# Nanobody design against putative aminotransferase A

The target is putative aminotransferase A from Bacillota.

Target sequence: MTSDLSVYETNMNLLYDKLTALGFEVERPGGTFYIFPKALEEDANAFCMKAREFDLLLVPSDSFGVKGYVRLAYCIDTEKVKRSLPALEKLAAAYRK

Starting nanobody, numbered sequentially from its first residue: QVQLQESGGGLVQAGSSLRLACAATGSTSIFHIMGWYRQAPGKQRGMVAIITNGGHARYADSVKGRFTISRDNAKNTVYLQMNSLKPEDTATYYCHADDFDDSAILSDDEDYWGQGTQVTVSS

Computed backbone of the complex, before any changes:
């Protein structure tokens, strides 16, 4: 059985690489189960509502008091992470132009 | 209604130990992530320790080697064993639980916070 730590690192890398390729401002996570990209509009709540149209449940980040960011959990099945990558592309595309 | 109830805080001298507990009620499922955050006056709430329902834990650098998180899924309870306490550990400690909606692709759905328990470490 693959260690859960190695699975979580794989998931984090998949999300980080996709988010950066799509132009999100995001820091690589250092020691949590969450990654925090900056929302693609000023109102992070509005961004989260838009993400739901693509079946992405994101949470505005309040845990560090930083406005304008959203939280993605990556301690999930890698197949869900892989399915999220095209959905993130569609989400980012809705904000291009 | 999901409620998180913290216990085990108090006033102790530096070098002492405390054990926090947080029991969740009103939920029919095992939370995917449970954890502890802390907030000192005038500061942002920061992660201390988090643990998955499979038992994999992550810690803030400032507490590694001193604090241990554990959980009992049957009791829907998360614990924080705090050893070698320092004055800088003084804060309100909040229990956090996060559930996922498995029907969504990225499924971080609802999270819950306890009311907090005070830990004060005197020199």
């Amino acid at each position: 059985m693959t260690s859960d730590l190695s699975v979580y690192e794989t998931n984090m890398n998949l999300l980080y690489d996709k988010l950066t390729a799509l132009g999100f401002e995001v820091e690589r996570p250092g020691g949590t189960f969450y990654i925090f990209p900056k929302a693609l509009e000023e109102d992070a709540n509005a961004f989260c509502m838009k993400a739901r149209e693509f079946d992405l449940l994101l949470v505005p980040s309040d845990s560090f008091g930083v406005k304008g960011y959203v939280r993605l959990a990556y301690c999930i099945d890698t197949e869900k992470v892989k399915r999220s990558l095209p959905a993130l592309e569609k989400l980012a595309a809705a904000y291009r132009k | 209604q999901v409620q998180l109830q913290e216990s085990g805080g108090g006033l102790v001298q530096a070098g002492s130990s405390l054990r926090l507990a947080c029991a969740a009620t009103g939920s029919t499922s095992i939370f995917h992530i449970m954890g502890w955050y802390r907030q000192a006056p005038g500061k942002q709430r920061g992660m201390v320790a988090i643990i998955t329902n499979g038992g994999h834990a992550r810690y803030a650098d400032s507490v590694k080697g001193r604090f241990t998180i554990s959980r009992d899924n049957a009791k829907n309870t998360v614990y924080l064993q705090m050893n070698s306490l320092k004055p800088e550990d003084t804060a309100t400690y909040y229990c956090h639980a996060d559930d996922f909606d498995d029907s969504a692709i990225l499924s971080d759905d609802e999270d819950y916070w306890g009311q907090g328990t005070q830990v004060t470490v005197s020199s």

All rankings below rest on a computed score for a modelled interface, so neither the structures nor the outcomes were measured.

## 1. R58H and H96M

With the replacements R58H in CDR2 and H96M in CDR3, the design ranked worse than the starting design, which stayed the best design so far. The original R58 packed against G31 and F33 of the target, and its side chain hydrogen-bonded to the backbone of target T32. H96 sat only at the edge of target Y34 and R71. The model gave no reliable placement for the pair, so the new contacts are unknown. Histidine is shorter than arginine and may not have replaced its reach.

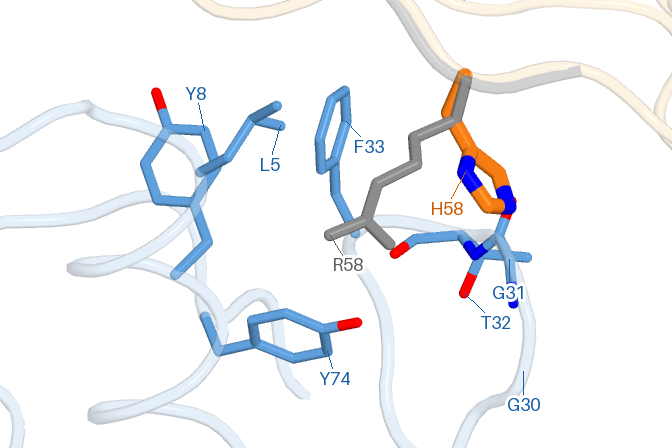
Close-up of R58H laid onto the earlier design's pose, with the old side chain gray, the new one orange and the target's residues, including G31, T32 and F33, blue. Throughout, dashed lines are the polar contacts of just the one model drawn; a bond that most other predictions lack is treated as absent in the text.

## 2. I50T and I105Y

I50T in CDR2 and I105Y in CDR3 ranked about level with the best design so far, which was kept. T50 held on to target F33 but lost T32. Y105 still packed on D55, R83 and S84 of the target and added A87, while giving up L56; its backbone hydrogen bond moved from D55 to L57. Elsewhere, binder M47 reached G31 and T32 and binder R58 bonded to Y74, but I33 lost F33, D108 lost A73, and L106 lost its backbone bond to L57. These gains and losses may roughly have cancelled.

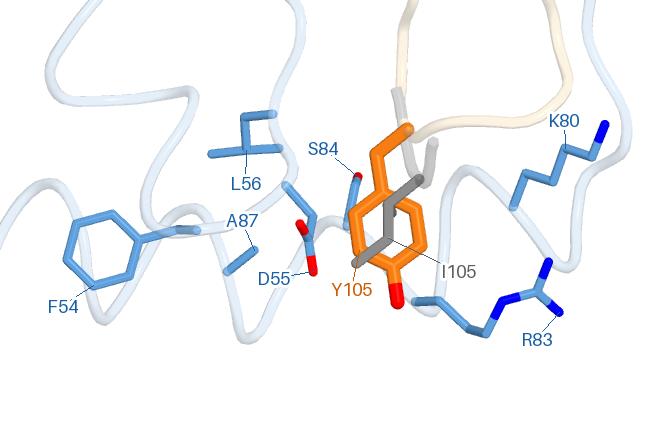
Close-up of I105Y, with target residues including D55, L56, R83, S84 and A87.

## 3. R58K and D111N

This step joined R58K in CDR2 to D111N near the end of CDR3, and it ranked lower than the best design so far, which did not change. Before, R58 lay on target G31 and F33 and bonded to the T32 backbone, while D111 formed a salt bridge with target R71. No dependable pose came out for the variant. Asparagine carries no charge, so it could not have kept that salt bridge, which may have contributed; the part played by R58K is unclear.

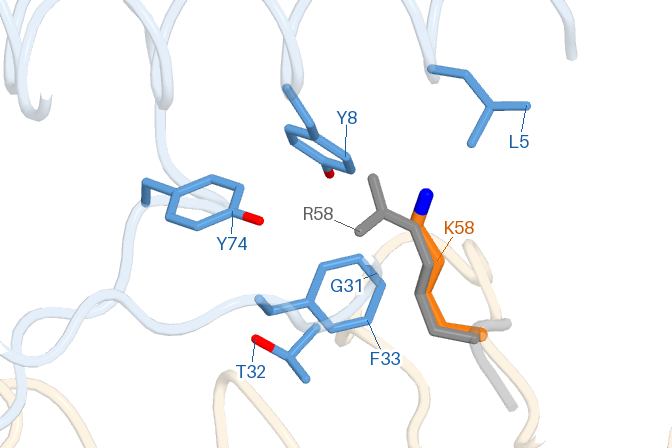
Close-up of R58K, with target residues including G31, T32, F33 and Y74.

## 4. F100R and I105V

F100R and I105V, both in CDR3, ranked worse, and the best design so far remained the start. F100 had packed against A73, C75 and I76 of the target. I105 had covered D55, L56, R83 and S84, with a backbone-to-backbone hydrogen bond to D55. The variant's binding pose was too uncertain to read. Arginine would bring a positive charge to a mostly apolar patch, a plausible cost, though the effect of I105V cannot be separated from it.

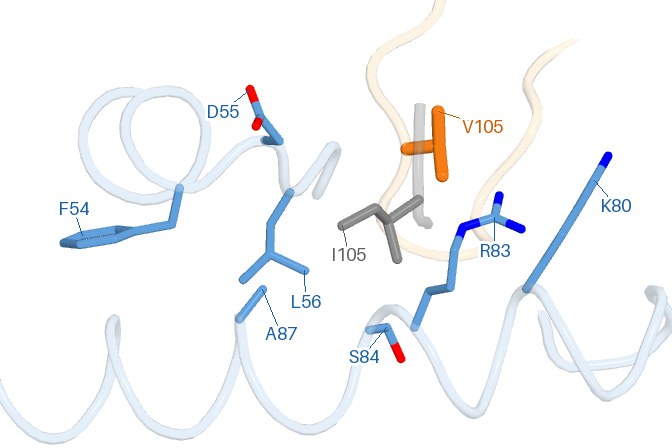
Close-up of I105V, with target residues including D55, L56, R83 and S84.

## 5. A104N and D111Q

The CDR3 replacements A104N and D111Q together ranked worse, so the best design so far was retained. A104 had packed on target L57 while its backbone hydrogen-bonded to target K80; D111 had paired with target R71. The modelled complex could not be trusted for either new residue. Glutamine is about as polar as aspartate but uncharged, so losing the charge pair with R71 may have hurt. Whether N104 also did harm remains open.

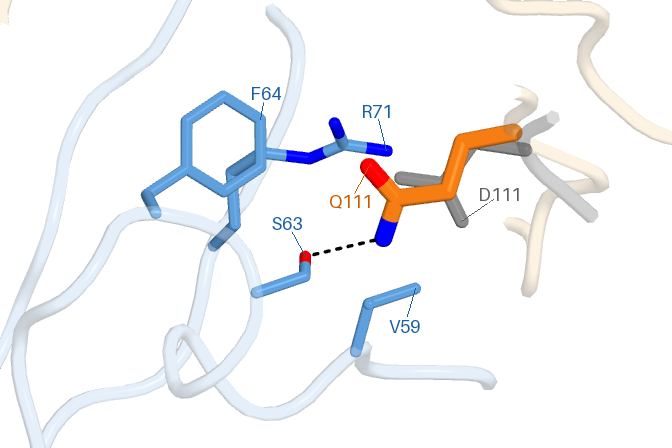
Close-up of D111Q, with target residues V59, S63, F64 and R71.

## 6. I105H and D108A

I105H and D108A, again in CDR3, left the ranking about the same, and the best design so far was not replaced. H105 kept its packing on target D55 but lost L56, R83, S84 and the backbone bond. A108 only grazed L57, where D108 had packed on V59 and A73 and formed a salt bridge with R71. H96 gained target F64, while F100 lost C75 and L106 lost its backbone bond to L57. The missing charge at 108 may have mattered little because D98 and D111 also paired with R71.

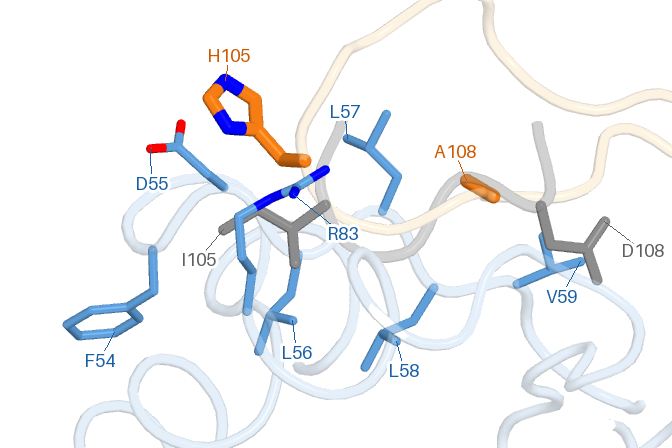
Close-up of I105H and D108A, with target residues including D55, L56, L57 and V59.

## 7. R58K and D102S

Pairing R58K in CDR2 with D102S in CDR3 gave a lower rank, and the best design so far stood. R58 had its packing on target G31 and F33 and its bond to the T32 backbone. D102 held target K80 twice over, by a backbone hydrogen bond and a side-chain salt bridge. The new complex was not placed with confidence. Serine has no charge with which to pair with K80, a possible reason for the drop, but the two replacements were not tested apart.

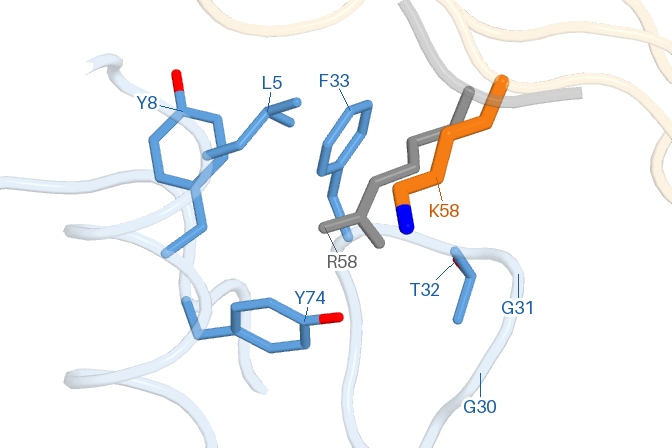
Close-up of R58K, with target residues including G31, T32, F33 and Y74.

## 8. R58G and D111H

R58G and D111H ranked worse than the best design so far, which was kept. At 58, in CDR2, the arginine had spanned target G31 and F33 and bonded to the T32 backbone; at 111, in CDR3, the aspartate had paired with R71. The prediction did not settle on a pose. Glycine has no side chain to supply what R58 did, which may explain part of the result. Histidine also lacks the negative charge D111 offered R71, so the shares cannot be divided.

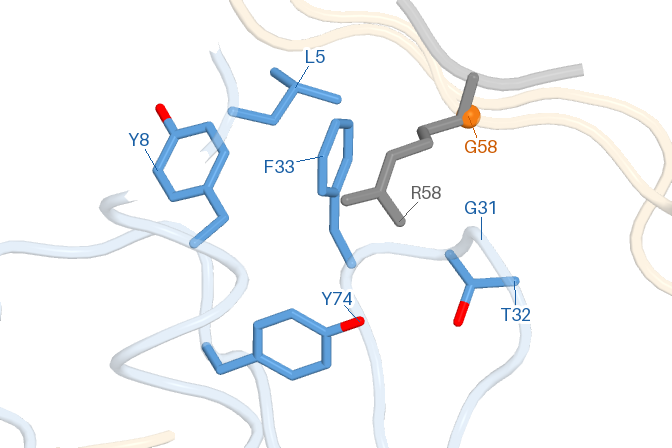
Close-up of R58G, with target residues including G31, T32, F33 and Y74.

## 9. D102S and L106Y

D102S and L106Y, both in CDR3, ranked worse, leaving the best design so far in place. D102 had joined target K80 through both backbone and side chain. L106 had packed on L56, L72 and S84 of the target, with a backbone-to-backbone bond to L57. The variant's own pose was unreliable, so nothing firm can be said about where Y106 went. Tyrosine is larger and more polar than leucine and may have suited this pocket less well, but D102S could equally be involved.

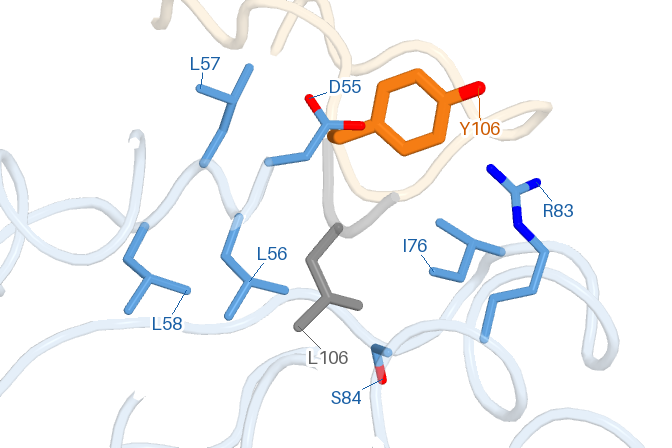
Close-up of L106Y laid onto the earlier design's pose, with target residues including L56, L57 and S84.

## 10. F100L and D108G

F100L and D108G in CDR3 ranked better, and this variant became the best design so far. L100 kept the packing on target A73 but dropped C75 and I76. G108 lay only at the fringe of L57 and V59, without the former packing on V59 and A73 or the salt bridge with R71. H96 picked up target F64. On balance the listed contacts shrank, so they do not explain the gain, and neither replacement can be credited alone.

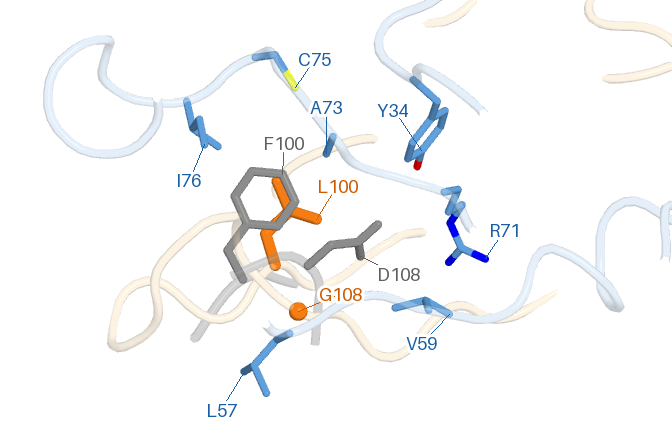
Close-up of D108G and F100L, with target residues including V59, R71, A73, C75 and I76.

## 11. H56A and A104G

H56A in CDR2 and A104G in CDR3 ranked better again, and both were carried forward in a new best design so far. H56 had packed on and hydrogen-bonded to target D4; A56 packed on L5 instead. A104 had touched L57, whereas G104 let that go and made a backbone hydrogen bond to K80. Framework residue M47 also gained target G31. A small, apolar alanine is a natural match for L5, which may have helped, though the step does not separate it from A104G.

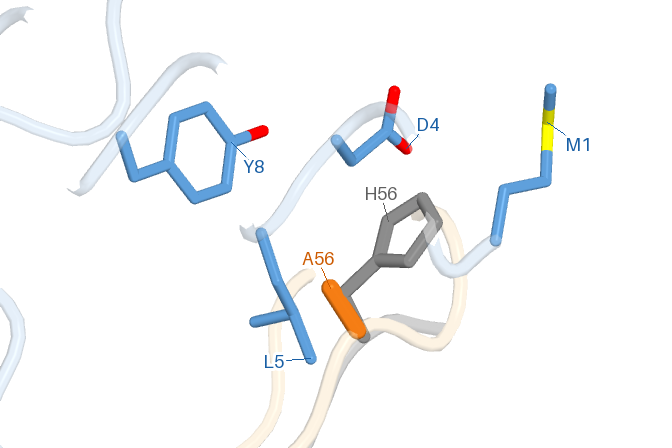
Close-up of H56A, with target residues M1, D4, L5 and Y8.

## 12. R58K and G104S

R58K in CDR2 with G104S in CDR3 ranked about equal to the best design so far, which was left unchanged. R58 had packed on target L5, G31 and F33. K58 kept only F33 of these, but its side chain bonded to the T32 backbone and to Y74. S104 lost the backbone bond to K80 and merely approached D55 and K80. M47 gained T32, while L106 and G108 lost their backbone bonds to L57. Lysine is also long and positively charged, which may be why it could stand in here.

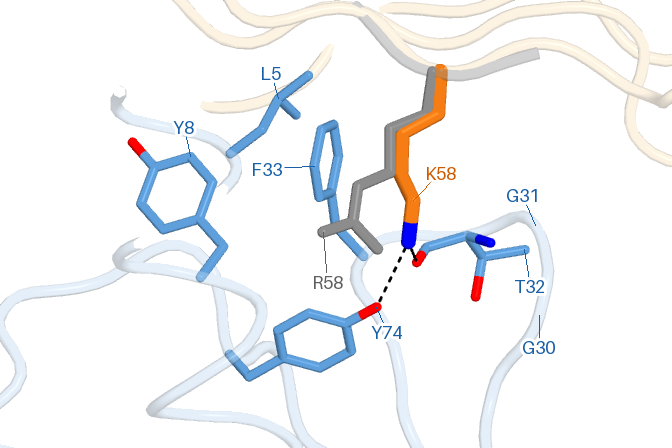
Close-up of R58K, with target residues including L5, G31, T32, F33 and Y74.

## 13. A57E and G108Y

A57E in CDR2 and G108Y in CDR3 ranked worse, so neither was kept. Residue 57 was at the margin of target L5 before and after. Y108 preserved the backbone-to-backbone bond that G108 made to target L57 and added packing on V59, but L106 lost its own backbone bond to L57. The bulk of tyrosine may have disturbed the neighbouring stretch of CDR3; the added contact at V59 did not make up for whatever was lost.

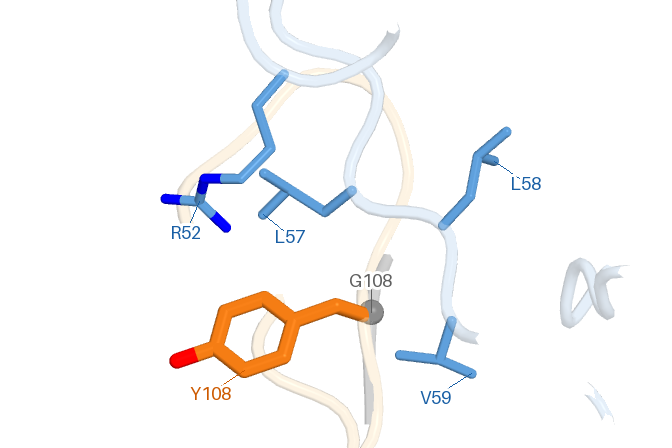
Close-up of G108Y, with target residues R52, L57, L58 and V59.

## 14. D98M and G104E

D98M and G104E, both in CDR3, ranked far worse, and the best design so far held. D98 had packed on target Y34 and hydrogen-bonded to it, and the backbone of G104 had bonded to K80. No pose could be relied on for the variant. Methionine's side chain is uncharged and poorly suited to replacing aspartate's polar contact with Y34, which may account for some of the fall. G104E was not tested separately.

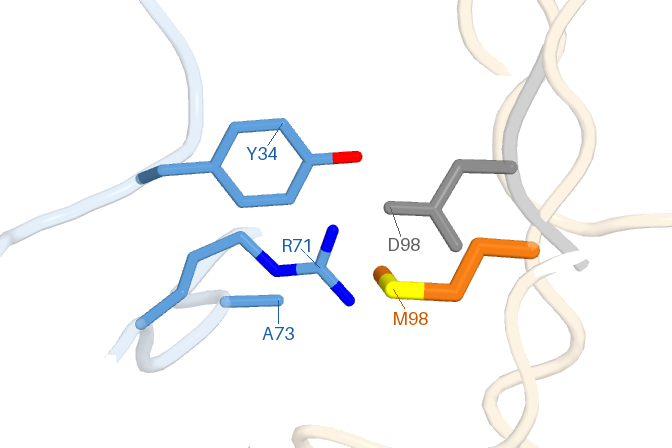
Close-up of D98M, with target residues Y34, R71 and A73.

## 15. I50L and A56W

The CDR2 replacements I50L and A56W ranked far worse, and the best design so far was unaffected. I50 had packed on T32 and F33 of the target, and A56 on L5. The modelled placement was too doubtful to say what L50 or W56 touched. Tryptophan is much larger than alanine and may not have fitted beside L5. I50L is a milder change in size, but its share remains unknown.

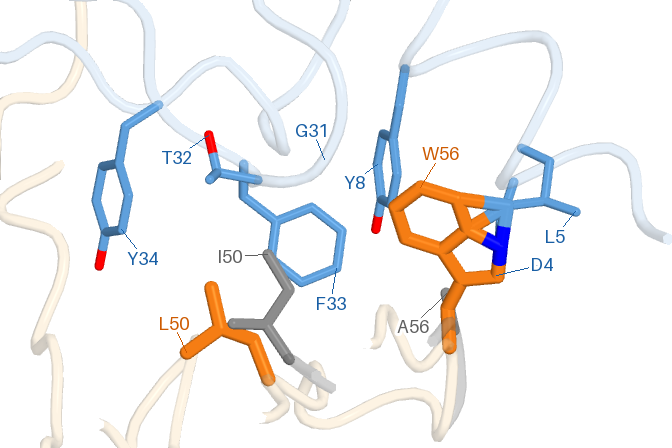
Close-up of A56W and I50L, with target residues including L5, T32 and F33.

## 16. D98M and I105D

D98M and I105D in CDR3 ranked far lower than the best design so far, which was retained. D98 had bonded to and packed on target Y34. I105 had packed on D55, R83 and S84, with a backbone-to-backbone bond to D55. Again the model offered no dependable complex. I105D would set a negative charge near the target's own negative D55, a possible source of repulsion, but D98M came with it.

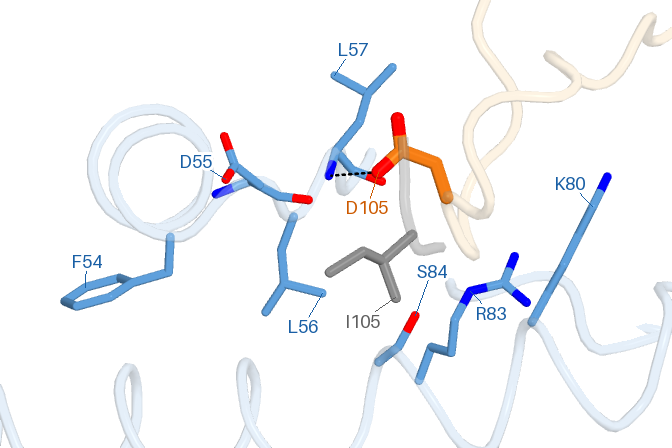
Close-up of I105D, with target residues including D55, R83 and S84.

## 17. D98L and G108F

D98L and G108F, also in CDR3, ranked far worse and were not carried forward. They replaced an aspartate that bonded to and packed on target Y34, and a glycine whose backbone bonded to the backbone of L57. The resulting pose was not credible enough to interpret. Leucine cannot make a side-chain hydrogen bond, so the polar link to Y34 would have gone; the large phenylalanine at 108 may or may not have added to the loss.

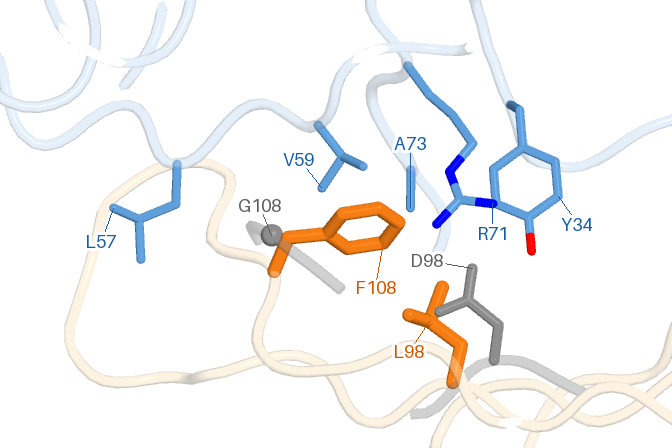
Close-up of G108F and D98L, with target residues including Y34, L57 and V59.

## 18. L100V and L106Y

L100V and L106Y in CDR3 ranked worse, and the best design so far was kept. V100 still packed on target A73. Y106 retained the backbone bond to L57 and the packing on L72, lost L56 and S84, and gained A73 and I76 along with a side-chain hydrogen bond to the A73 backbone. M47 also gained T32. The interface looked no poorer on paper, so these contacts do not explain the lower rank.

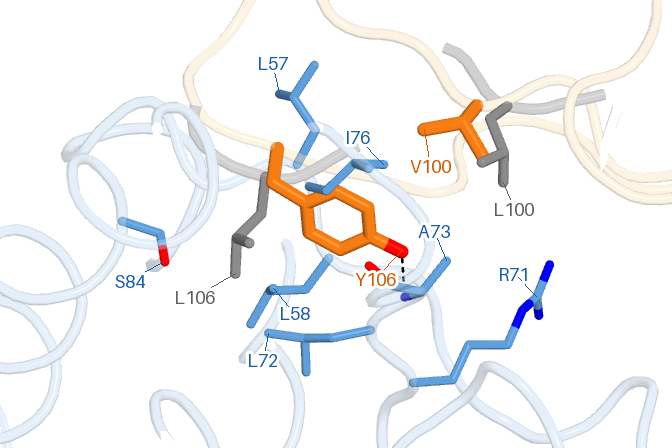
Close-up of L106Y and L100V, with target residues including L57, L72, A73, I76 and S84.

## 19. I105L and D109G

I105L and D109G in CDR3 ranked far better, and the variant became the new best design so far. L105 repeated the contacts of I105: packing on target D55, R83 and S84, and the backbone-to-backbone bond to D55. D109 had formed a salt bridge with R71; G109 made a backbone hydrogen bond to R71 instead. M47 gained T32, H96 gained Y34, and S107 gained a backbone-to-backbone bond with A73. The small glycine may have let CDR3 settle closer to the target, but the pair was not split, so the credit is shared.

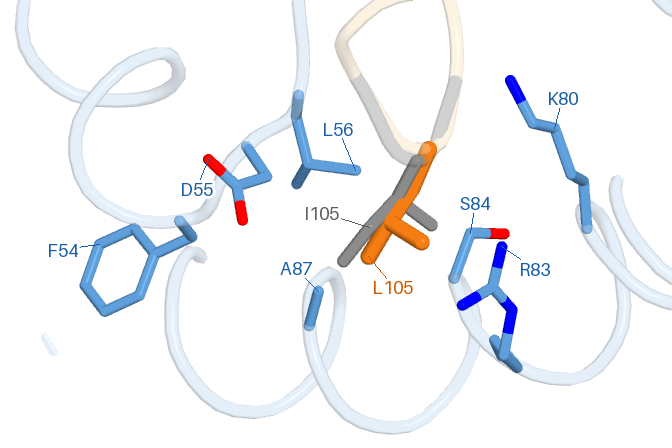
Close-up of I105L, with target residues including D55, L56, R83 and S84.

## The resulting design

The design from step 19 was the overall best. It carried H56A, F100L, A104G, I105L, D108G and D109G, ranked far better than the start, and had a confidently predicted interface.

Final nanobody: QVQLQESGGGLVQAGSSLRLACAATGSTSIFHIMGWYRQAPGKQRGMVAIITNGGAARYADSVKGRFTISRDNAKNTVYLQMNSLKPEDTATYYCHADDLDDSGLLSGGEDYWGQGTQVTVSS

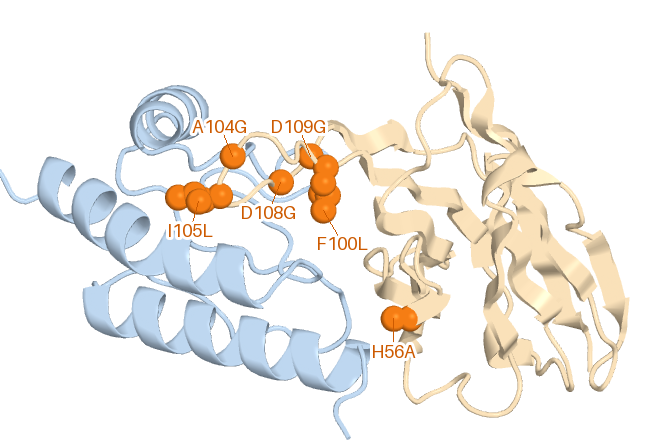
The whole final complex, with the target pale blue, the binder pale orange and the side chains that differ from the start shown as orange spheres.

## What this target wants from a binder

The predictions favor a CDR3 that runs along target residues D55 to V59 and R71 to A73, much of it held by backbone hydrogen bonds. Leucine is favored at 106, where it packs among L15, L56, L72 and S84; tyrosine there ranked worse in both pairings. Position 105 also favors leucine, though tyrosine and histidine held level in earlier pairings. Valine and aspartate appeared only in lower-ranked ones. At 100, a medium-sized apolar leucine against A73 is the best supported choice.

Small residues are favored at 104, 108 and 109. At 108, glycine was in the best design, alanine held level, and tyrosine and phenylalanine came with losses. Glycine at 109 was tried only alongside I105L, so its own value is unsettled.

Negative charge is favored at 98 and 111, facing Y34 and R71. Every replacement of either aspartate ranked worse, always with a partner change. Aspartate at 102 is also the safer choice near K80, although the final model shows only its backbone bond there, so the need for its charge is uncertain.

In CDR2, a long, positively charged side chain is favored at 58, near G31, T32, F33 and Y74. Arginine is the safer option; lysine held level once but fell in two other pairings. Isoleucine at 50 and a small alanine at 56 complete this side, next to F33 and L5.

The predictions advise against bulk at 56 and 108, loss of the acids at 98 and 111, and positive charge at 100. Since every step changed two residues, these are leanings to test one at a time.